Scientist: The target is the membrane-bound inhibitor of C-type lysozyme from Devosia.

Target sequence: MNARFAGPALLAFCLAPCAAFADSGQVELTTAGEFQQTKVTYDCGDNGSLDVSYVNADPNFLAVVPVSGETQPLVFASVLSGSGVRYAAGKYVWWSTGNTANLYDTTQDDNAPALLSCTQK

Starting binder sequence: GPSEEEIKSLKSKIRELKNSLRIKKYWLKQARGKPKAPKWLIKRIKINIKRLKISIKNLKEALRRAA

Modelled complex:
Amino acid sequence: MNARFAGPALLAFCLAPCAAFADSGQVELTTAGEFQQTKVTYDCGDNGSLDVSYVNADPNFLAVVPVSGETQPLVFASVLSGSGVRYAAGKYVWWSTGNTANLYDTTQDDNAPALLSCTQK
Amino acid sequence: GPSEEEIKSLKSKIRELKNSLRIKKYWLKQARGKPKAPKWLIKRIKINIKRLKISIKNLKEALRRAA
Repeated sequence: MNARFAGPALLAFCLAPCAAFADSGQVELTTAGEFQQTKVTYDCGDNGSLDVSYVNADPNFLAVVPVSGETQPLVFASVLSGSGVRYAAGKYVWWSTGNTANLYDTTQDDNAPALLSCTQK
Repeated sequence: GPSEEEIKSLKSKIRELKNSLRIKKYWLKQARGKPKAPKWLIKRIKINIKRLKISIKNLKEALRRAA
């Protein structure tokens, strides 16, 4: 018997049950330009505060936006627009103009109000 | 204090306008590519870029005065 401590049997019983959680992965974005990632906090009025993470890795420009009813923040990709910076994810548009930004649901009427109307803090 | 919060806010707003400018310049390059986007869209992006540059200049002036 060369073990200084008989290992407590409790350590052997704790290891297995936690294996079945959500999966994760990573995507590497290569850029010839400067990589930037910033978090911007918005005041969305009655909808409270919203944290949006922007990823700039030319030619890829992303907004990571928490959307009510979605279990994870959505990754929005920048798309062509004449005015402002428009980002799209599924049916949603995050539209940044100056230091303001709005969330739209594109399944709604063109005149439907934004789901969120936000101003950068 | 309040002027430190204003300076932090102005710096953050300038950074985000610069990010928007970078993205609009990318889209202008794309719109000029082949096939070329309609002239009205290219003109609108150019106007948007000019307005962003003016806004950045004005915020930088405000920052210099607050500092």

Colleague: All the structures and binding effects we discuss are computed predictions, not measurements.

Scientist: The first trial changes binder glutamate 16 to aspartate. In helix 1, Glu16 hydrogen-bonds to target Thr38 and rests against Val40 and Gln120. Does this bring stronger predicted binding?

Colleague: No, predicted binding weakens. Asp16 trades those contacts for a hydrogen bond to target Gln120, and the backbone of binder Lys13 loses its bond to target Asn99. A negative charge held closer to the helix may suit this site poorly. The starting sequence remains the working design.

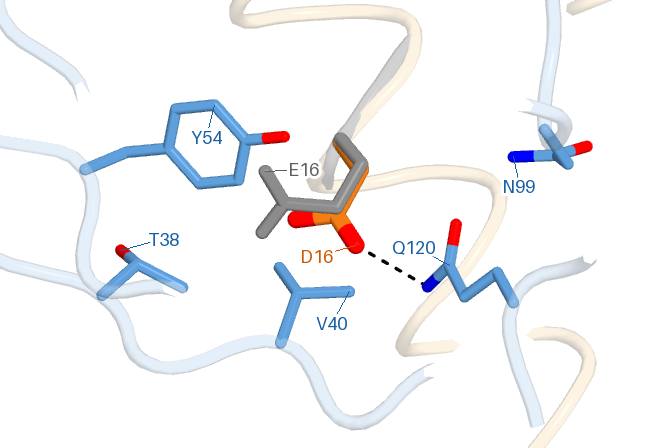
Glutamate 16 to aspartate, with the old side chain gray, the new one orange, and target residues, including Thr38, Val40 and Gln120, blue. Dashes in these pictures mark polar contacts in a single prediction; the discussion ignores those that don't recur across predictions.

Scientist: Next come leucine 17 to lysine and arginine 22 to asparagine, both in helix 1. Leu17 lies against target Gly98 and Asn99, and Arg22 hydrogen-bonds to target Gln36. Where does this variant stand?

Colleague: Far behind the working design in the predictions, so it is dropped. No reliable bound arrangement emerges. Putting a charge where leucine packed could be costly, as could shortening residue 22, but this trial cannot separate them.

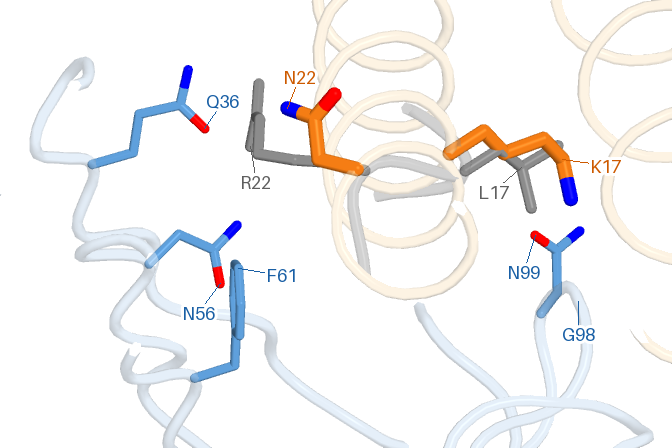
Leucine 17 to lysine and arginine 22 to asparagine, with target Gln36, Gly98 and Asn99.

Scientist: Take serine 20 to glutamine, in helix 1. The serine only grazes target Val85 and Ser96. Does the variant retain, exceed or fall short of the working design's binding?

Colleague: It is predicted to exceed it, and becomes the working design. Gln20 settles against target Val85 and Gly98 and hydrogen-bonds to the Gly98 backbone. Binder Lys13 also gains contact with target Gln120, while binder Glu16 leaves target Val40. The longer side chain probably spans a gap that serine leaves open.

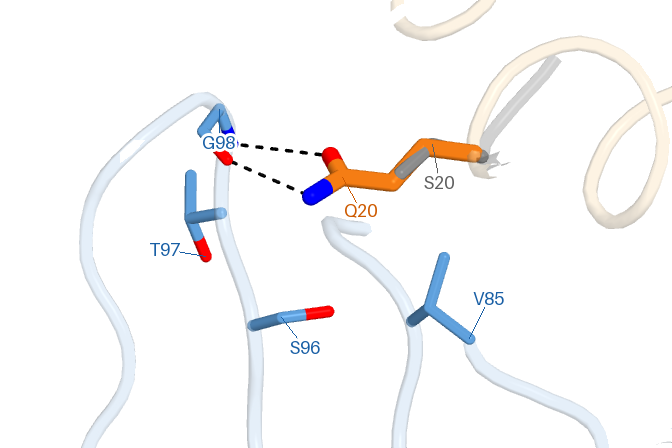
Serine 20 to glutamine, with target Val85, Ser96 and Gly98.

Scientist: Now isoleucine 23 to asparagine, where helix 1 meets target Phe61 and Val85. Suppose I claim the variant and the working design bind about equally. True or false?

Colleague: False; predicted binding is far worse, so Ile23 stays. Asn23 still touches both residues and adds hydrogen bonds to target Ser78 and Tyr87, while binder Asn48 loses its bond to target Gly84. The new bonds probably fail to repay the cost of stripping water from an amide in a greasy patch.

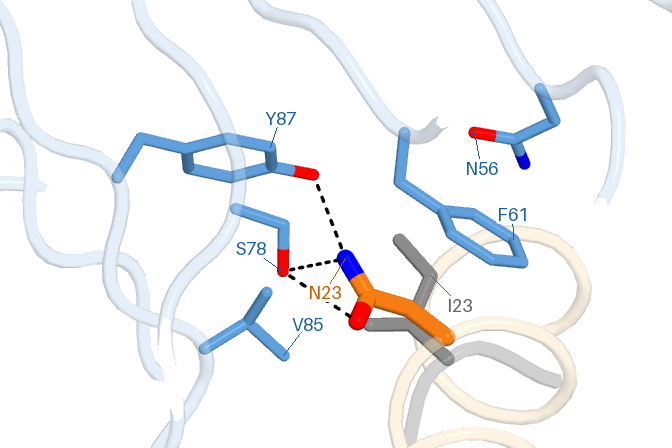
Isoleucine 23 to asparagine, with target Phe61, Ser78, Val85 and Tyr87.

Scientist: Consider arginine 22 to glutamine with lysine 43 to glutamine. Arg22 now hydrogen-bonds to target Gln36 and the Glu34 backbone; Lys43, in helix 2, has no lasting target contact. Does the pair raise, lower or preserve binding?

Colleague: It roughly preserves predicted binding and is not adopted. Gln22 touches target Phe61 and bonds to target Asn56, which loses its bond to binder Asn19. Gln43 makes no lasting contact either. The gains and losses may cancel.

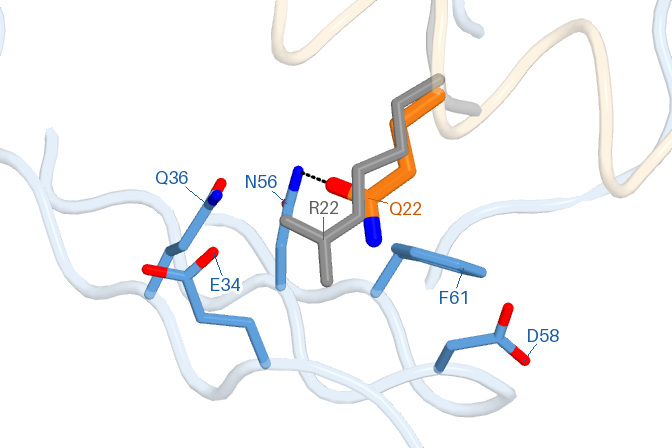
Arginine 22 to glutamine, with target Glu34, Gln36, Asn56 and Phe61.

Scientist: Is the binder improved by arginine 22 to lysine, starting from those same bonds to target Glu34 and Gln36?

Colleague: It appears not; computed binding hardly changes, and Arg22 stays. Lysine keeps the positive charge and the bond to target Gln36 but loses the one to Glu34, suggesting that this backbone bond contributes little.

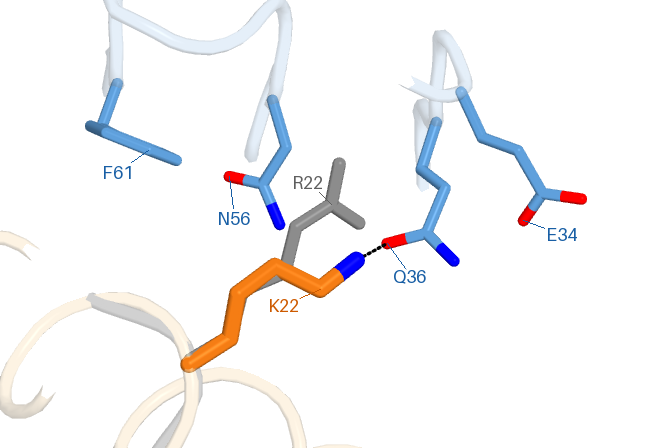
Arginine 22 to lysine, with target Glu34 and Gln36.

Scientist: In helix 1, Tyr26 leans on target Pro59 and Phe61. Does tyrosine 26 to leucine strengthen binding?

Colleague: No, predicted binding weakens sharply, and Tyr26 is kept. The variant cannot be placed reliably on the target, so its contacts are unknown. A flat aromatic ring plausibly fits against proline and phenylalanine in a way the smaller, branched leucine cannot.

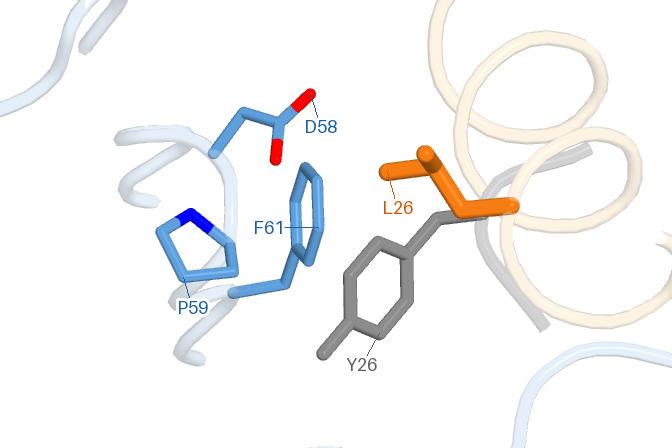
Tyrosine 26 to leucine, with target Asp58, Pro59 and Phe61.

Scientist: In helix 2, Arg44 rests on target Gly82. Where does arginine 44 to histidine stand relative to the working design?

Colleague: About level in the predictions, so it is not carried forward. His44 covers the same glycine, and binder Lys24 gains a hydrogen bond to that glycine's backbone. This contact seems not to need arginine's length or permanent charge.

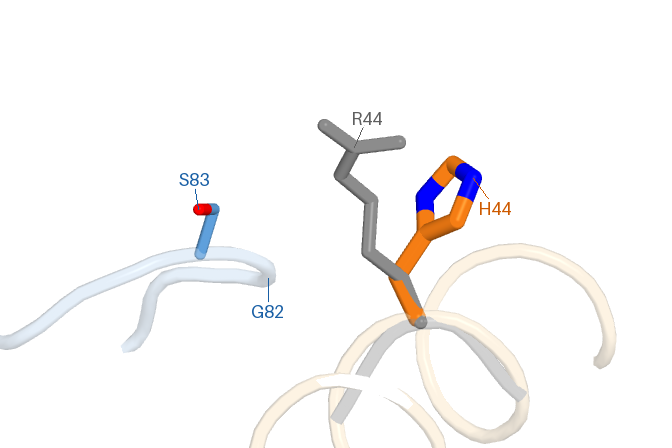
Arginine 44 to histidine, with target Gly82 and Ser83.

Scientist: Also in helix 2, Leu41 touches target Leu80. With leucine 41 to tyrosine, does binding match, exceed or fall short of the working design's?

Colleague: It is predicted to fall far short, and Leu41 stays. Tyr41 still touches target Leu80, and binder Asn48 gains a bond to the target Gly82 backbone. However, binder Trp27 loses its bond to target Ser78, and binder Lys24 comes away from target Val85. The bulky ring may disturb its neighbors' fit.

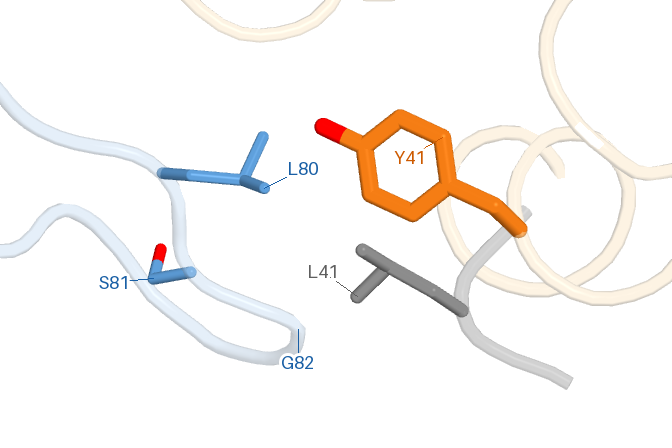
Leucine 41 to tyrosine, with target Leu80, Ser81 and Gly82.

Scientist: Glutamate 16 to aspartate comes up again, now with Gln20 in the binder and Glu16 resting only against target Gln120. True or false: the variant and the working design bind about equally?

Colleague: False; modelled binding is much worse, and the substitution is discarded. Asp16 merely brushes the target, and binder Lys13 loses contact with target Gln120. Again, a short, charged side chain seems poorly accommodated here.

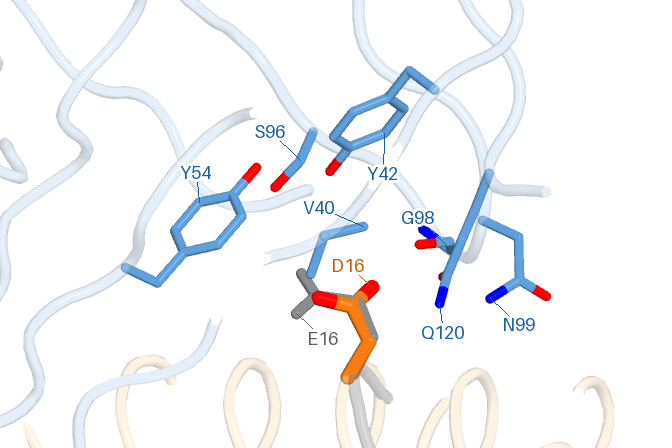
Glutamate 16 to aspartate, with target Val40, Tyr54, Gly98, Asn99 and Gln120.

Scientist: Next is serine 12 to threonine with leucine 59 to glutamine. Ser12, in helix 1, hydrogen-bonds to target Gln120 through both backbone and side chain; Leu59, in helix 2, grazes target Asn99. Is binding raised, lowered or preserved?

Colleague: Greatly lowered, by prediction, so neither is kept. Thr12 loses those bonds, Gln59 has no stable contact, and binder Lys13 leaves target Gln120, although binder Arg22 reaches target Phe61. Threonine's extra methyl may spoil the bonding geometry, but the change at 59 could also contribute.

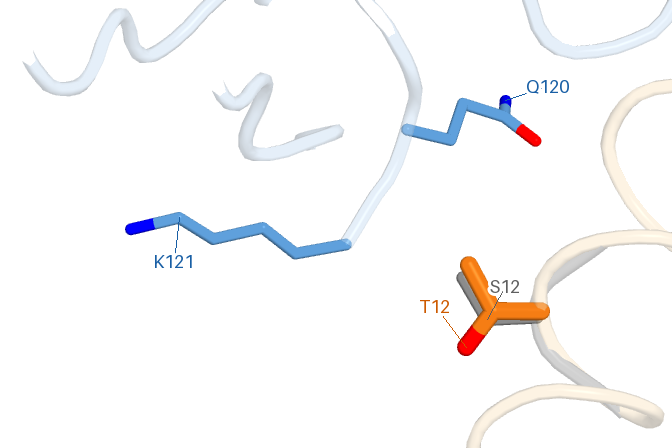
Serine 12 to threonine, with target Gln120 and Lys121.

Scientist: Is the binder improved by glutamate 16 to asparagine with glutamine 30 to lysine? Glu16 lies against target Gln120, while Gln30, further along helix 1, has no regular target partner.

Colleague: It appears so; predicted binding improves, and this becomes the working design. Asn16 touches target Val40 and Gln120 and hydrogen-bonds to the latter. Binder Lys24 gains a bond to the target Gly82 backbone, while binder Lys13 leaves target Asn99. Asparagine is about aspartate's size, so its neutral amide may be what fits. Lys30 finds no regular partner but adds positive charge, and neither substitution can take sole credit.

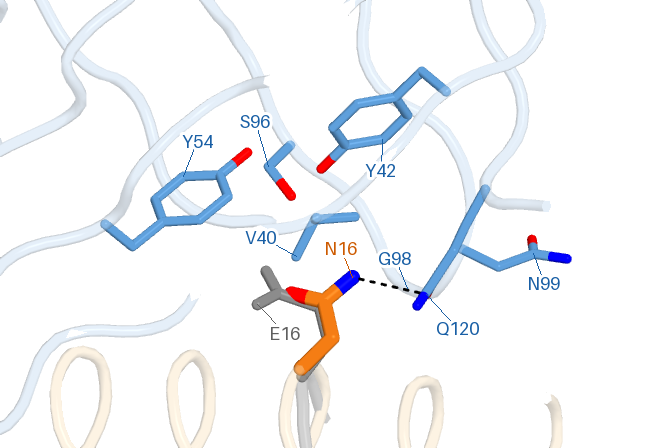
Glutamate 16 to asparagine, with target Val40, Tyr54 and Gln120.

Scientist: With Asn16 now engaging target Val40 and Gln120, does asparagine 16 to tryptophan bring stronger binding?

Colleague: No, computed binding drops steeply, and Asn16 stays. Trp16 touches both residues, reaches target Tyr54 and bonds to the Gly98 backbone. Yet target Gln120 loses its hydrogen bonds to binder residues 12 and 16, and binder Leu17 lifts off target Gly98. The large ring probably makes room at its neighbors' expense.

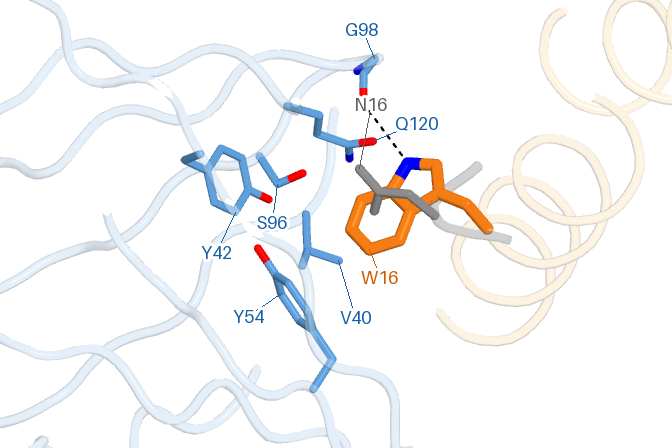
Asparagine 16 to tryptophan, with target Val40, Tyr54, Gly98 and Gln120.

Scientist: Now lysine 24 to arginine with leucine 41 to methionine. From helix 1, Lys24 hydrogen-bonds to the target backbone at Ser81, Gly82 and Gly84 and lies along Gly84 and Val85. Binder Leu41 touches target Leu80. Where does this variant stand?

Colleague: Far behind in predicted binding, so both are dropped. Arg24 keeps the backbone bonds, adds a bond to target Ser81 and shifts its packing from Val85 to Ser83. Met41 still meets target Leu80. These contacts do not explain so large a loss or show which substitution causes it.

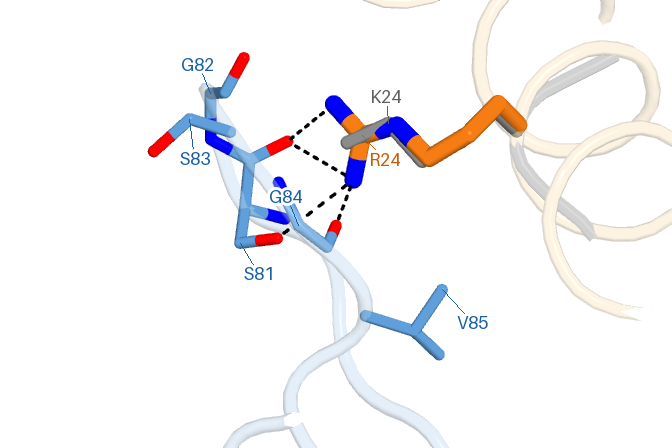
Lysine 24 to arginine, with target Ser81 through Val85.

Scientist: In helix 2, Asn48 hydrogen-bonds to the target Gly84 backbone. Does asparagine 48 to aspartate retain, exceed or fall short of the working design's binding?

Colleague: It is expected to retain it, and the working design is unchanged. Asp48 also bonds to that backbone and touches target Ser83. Either small polar side chain apparently serves here.

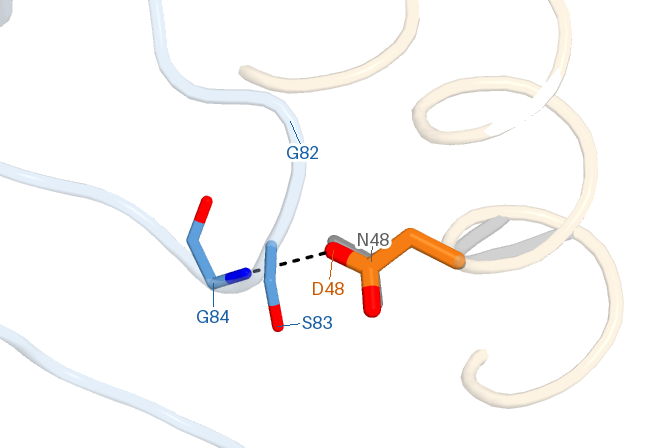
Asparagine 48 to aspartate, with target Gly82, Ser83 and Gly84.

Scientist: Take arginine 22 to asparagine with lysine 24 to asparagine. Arg22 bonds to target Gln36, and Lys24 holds target Ser81, Gly82, Gly84 and Val85. True or false: binding stays about equal?

Colleague: False; predicted binding is worse, and the pair is set aside. Both asparagines only skim the target, and binder Asn48 loses its bond to target Gly84. New bonds from binder Ser9 and Arg44 to the target backbone, at Lys121 and Gly82 respectively, apparently do not compensate. Lost reach is a plausible cause, though each substitution's share is unknown.

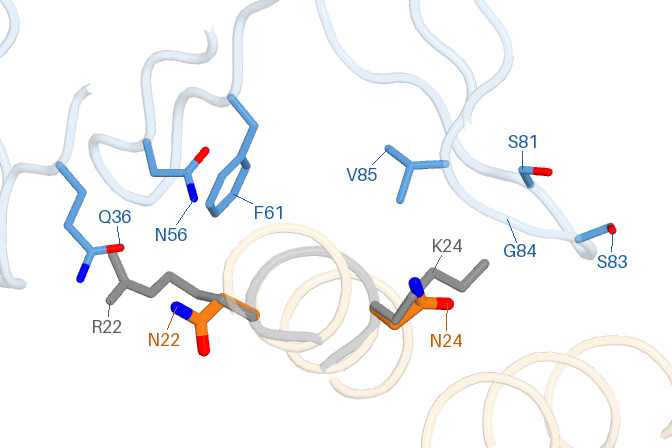
Arginine 22 to asparagine and lysine 24 to asparagine, with target Gln36, Ser81, Gly84 and Val85.

Scientist: Which design is best overall?

Colleague: The one carrying serine 20 to glutamine, glutamate 16 to asparagine and glutamine 30 to lysine. It is predicted to bind far better than the starting design, with a confidently modelled interface.

Final sequence: GPSEEEIKSLKSKIRNLKNQLRIKKYWLKKARGKPKAPKWLIKRIKINIKRLKISIKNLKEALRRAA

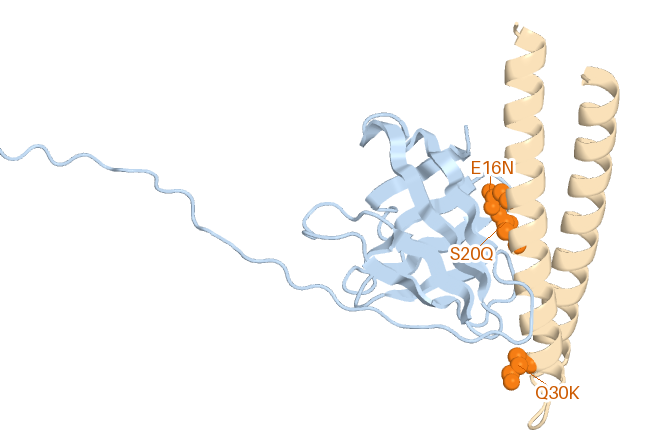
The whole final complex, with the target pale blue, the binder pale orange and the side chains that differ from the start as orange spheres.

Scientist: What does this target want from a binder?

Colleague: The predictions favor a hydrophobic center carried mainly by helix 1: Ile23 on target Phe61 and Val85, aromatic Tyr26 on target Pro59 and Phe61, and Trp27, joined by Leu41 of helix 2, on target Leu80.

Around it, they favor polar side chains with suitable reach: Gln20 to the target Gly98 backbone, Ser12 and Asn16 to target Gln120, and Lys24 to the target loop from Ser81 to Gly84. The evidence for those last three binder residues rests largely on paired substitutions. Binder positions 22, 44 and 48 tolerate some polar alternatives.

They disfavor aspartate or tryptophan at binder position 16, asparagine at 23, leucine at 26 and tyrosine at 41. Added contacts are not expected to help when they bury a polar group in the hydrophobic center or dislodge neighboring interactions.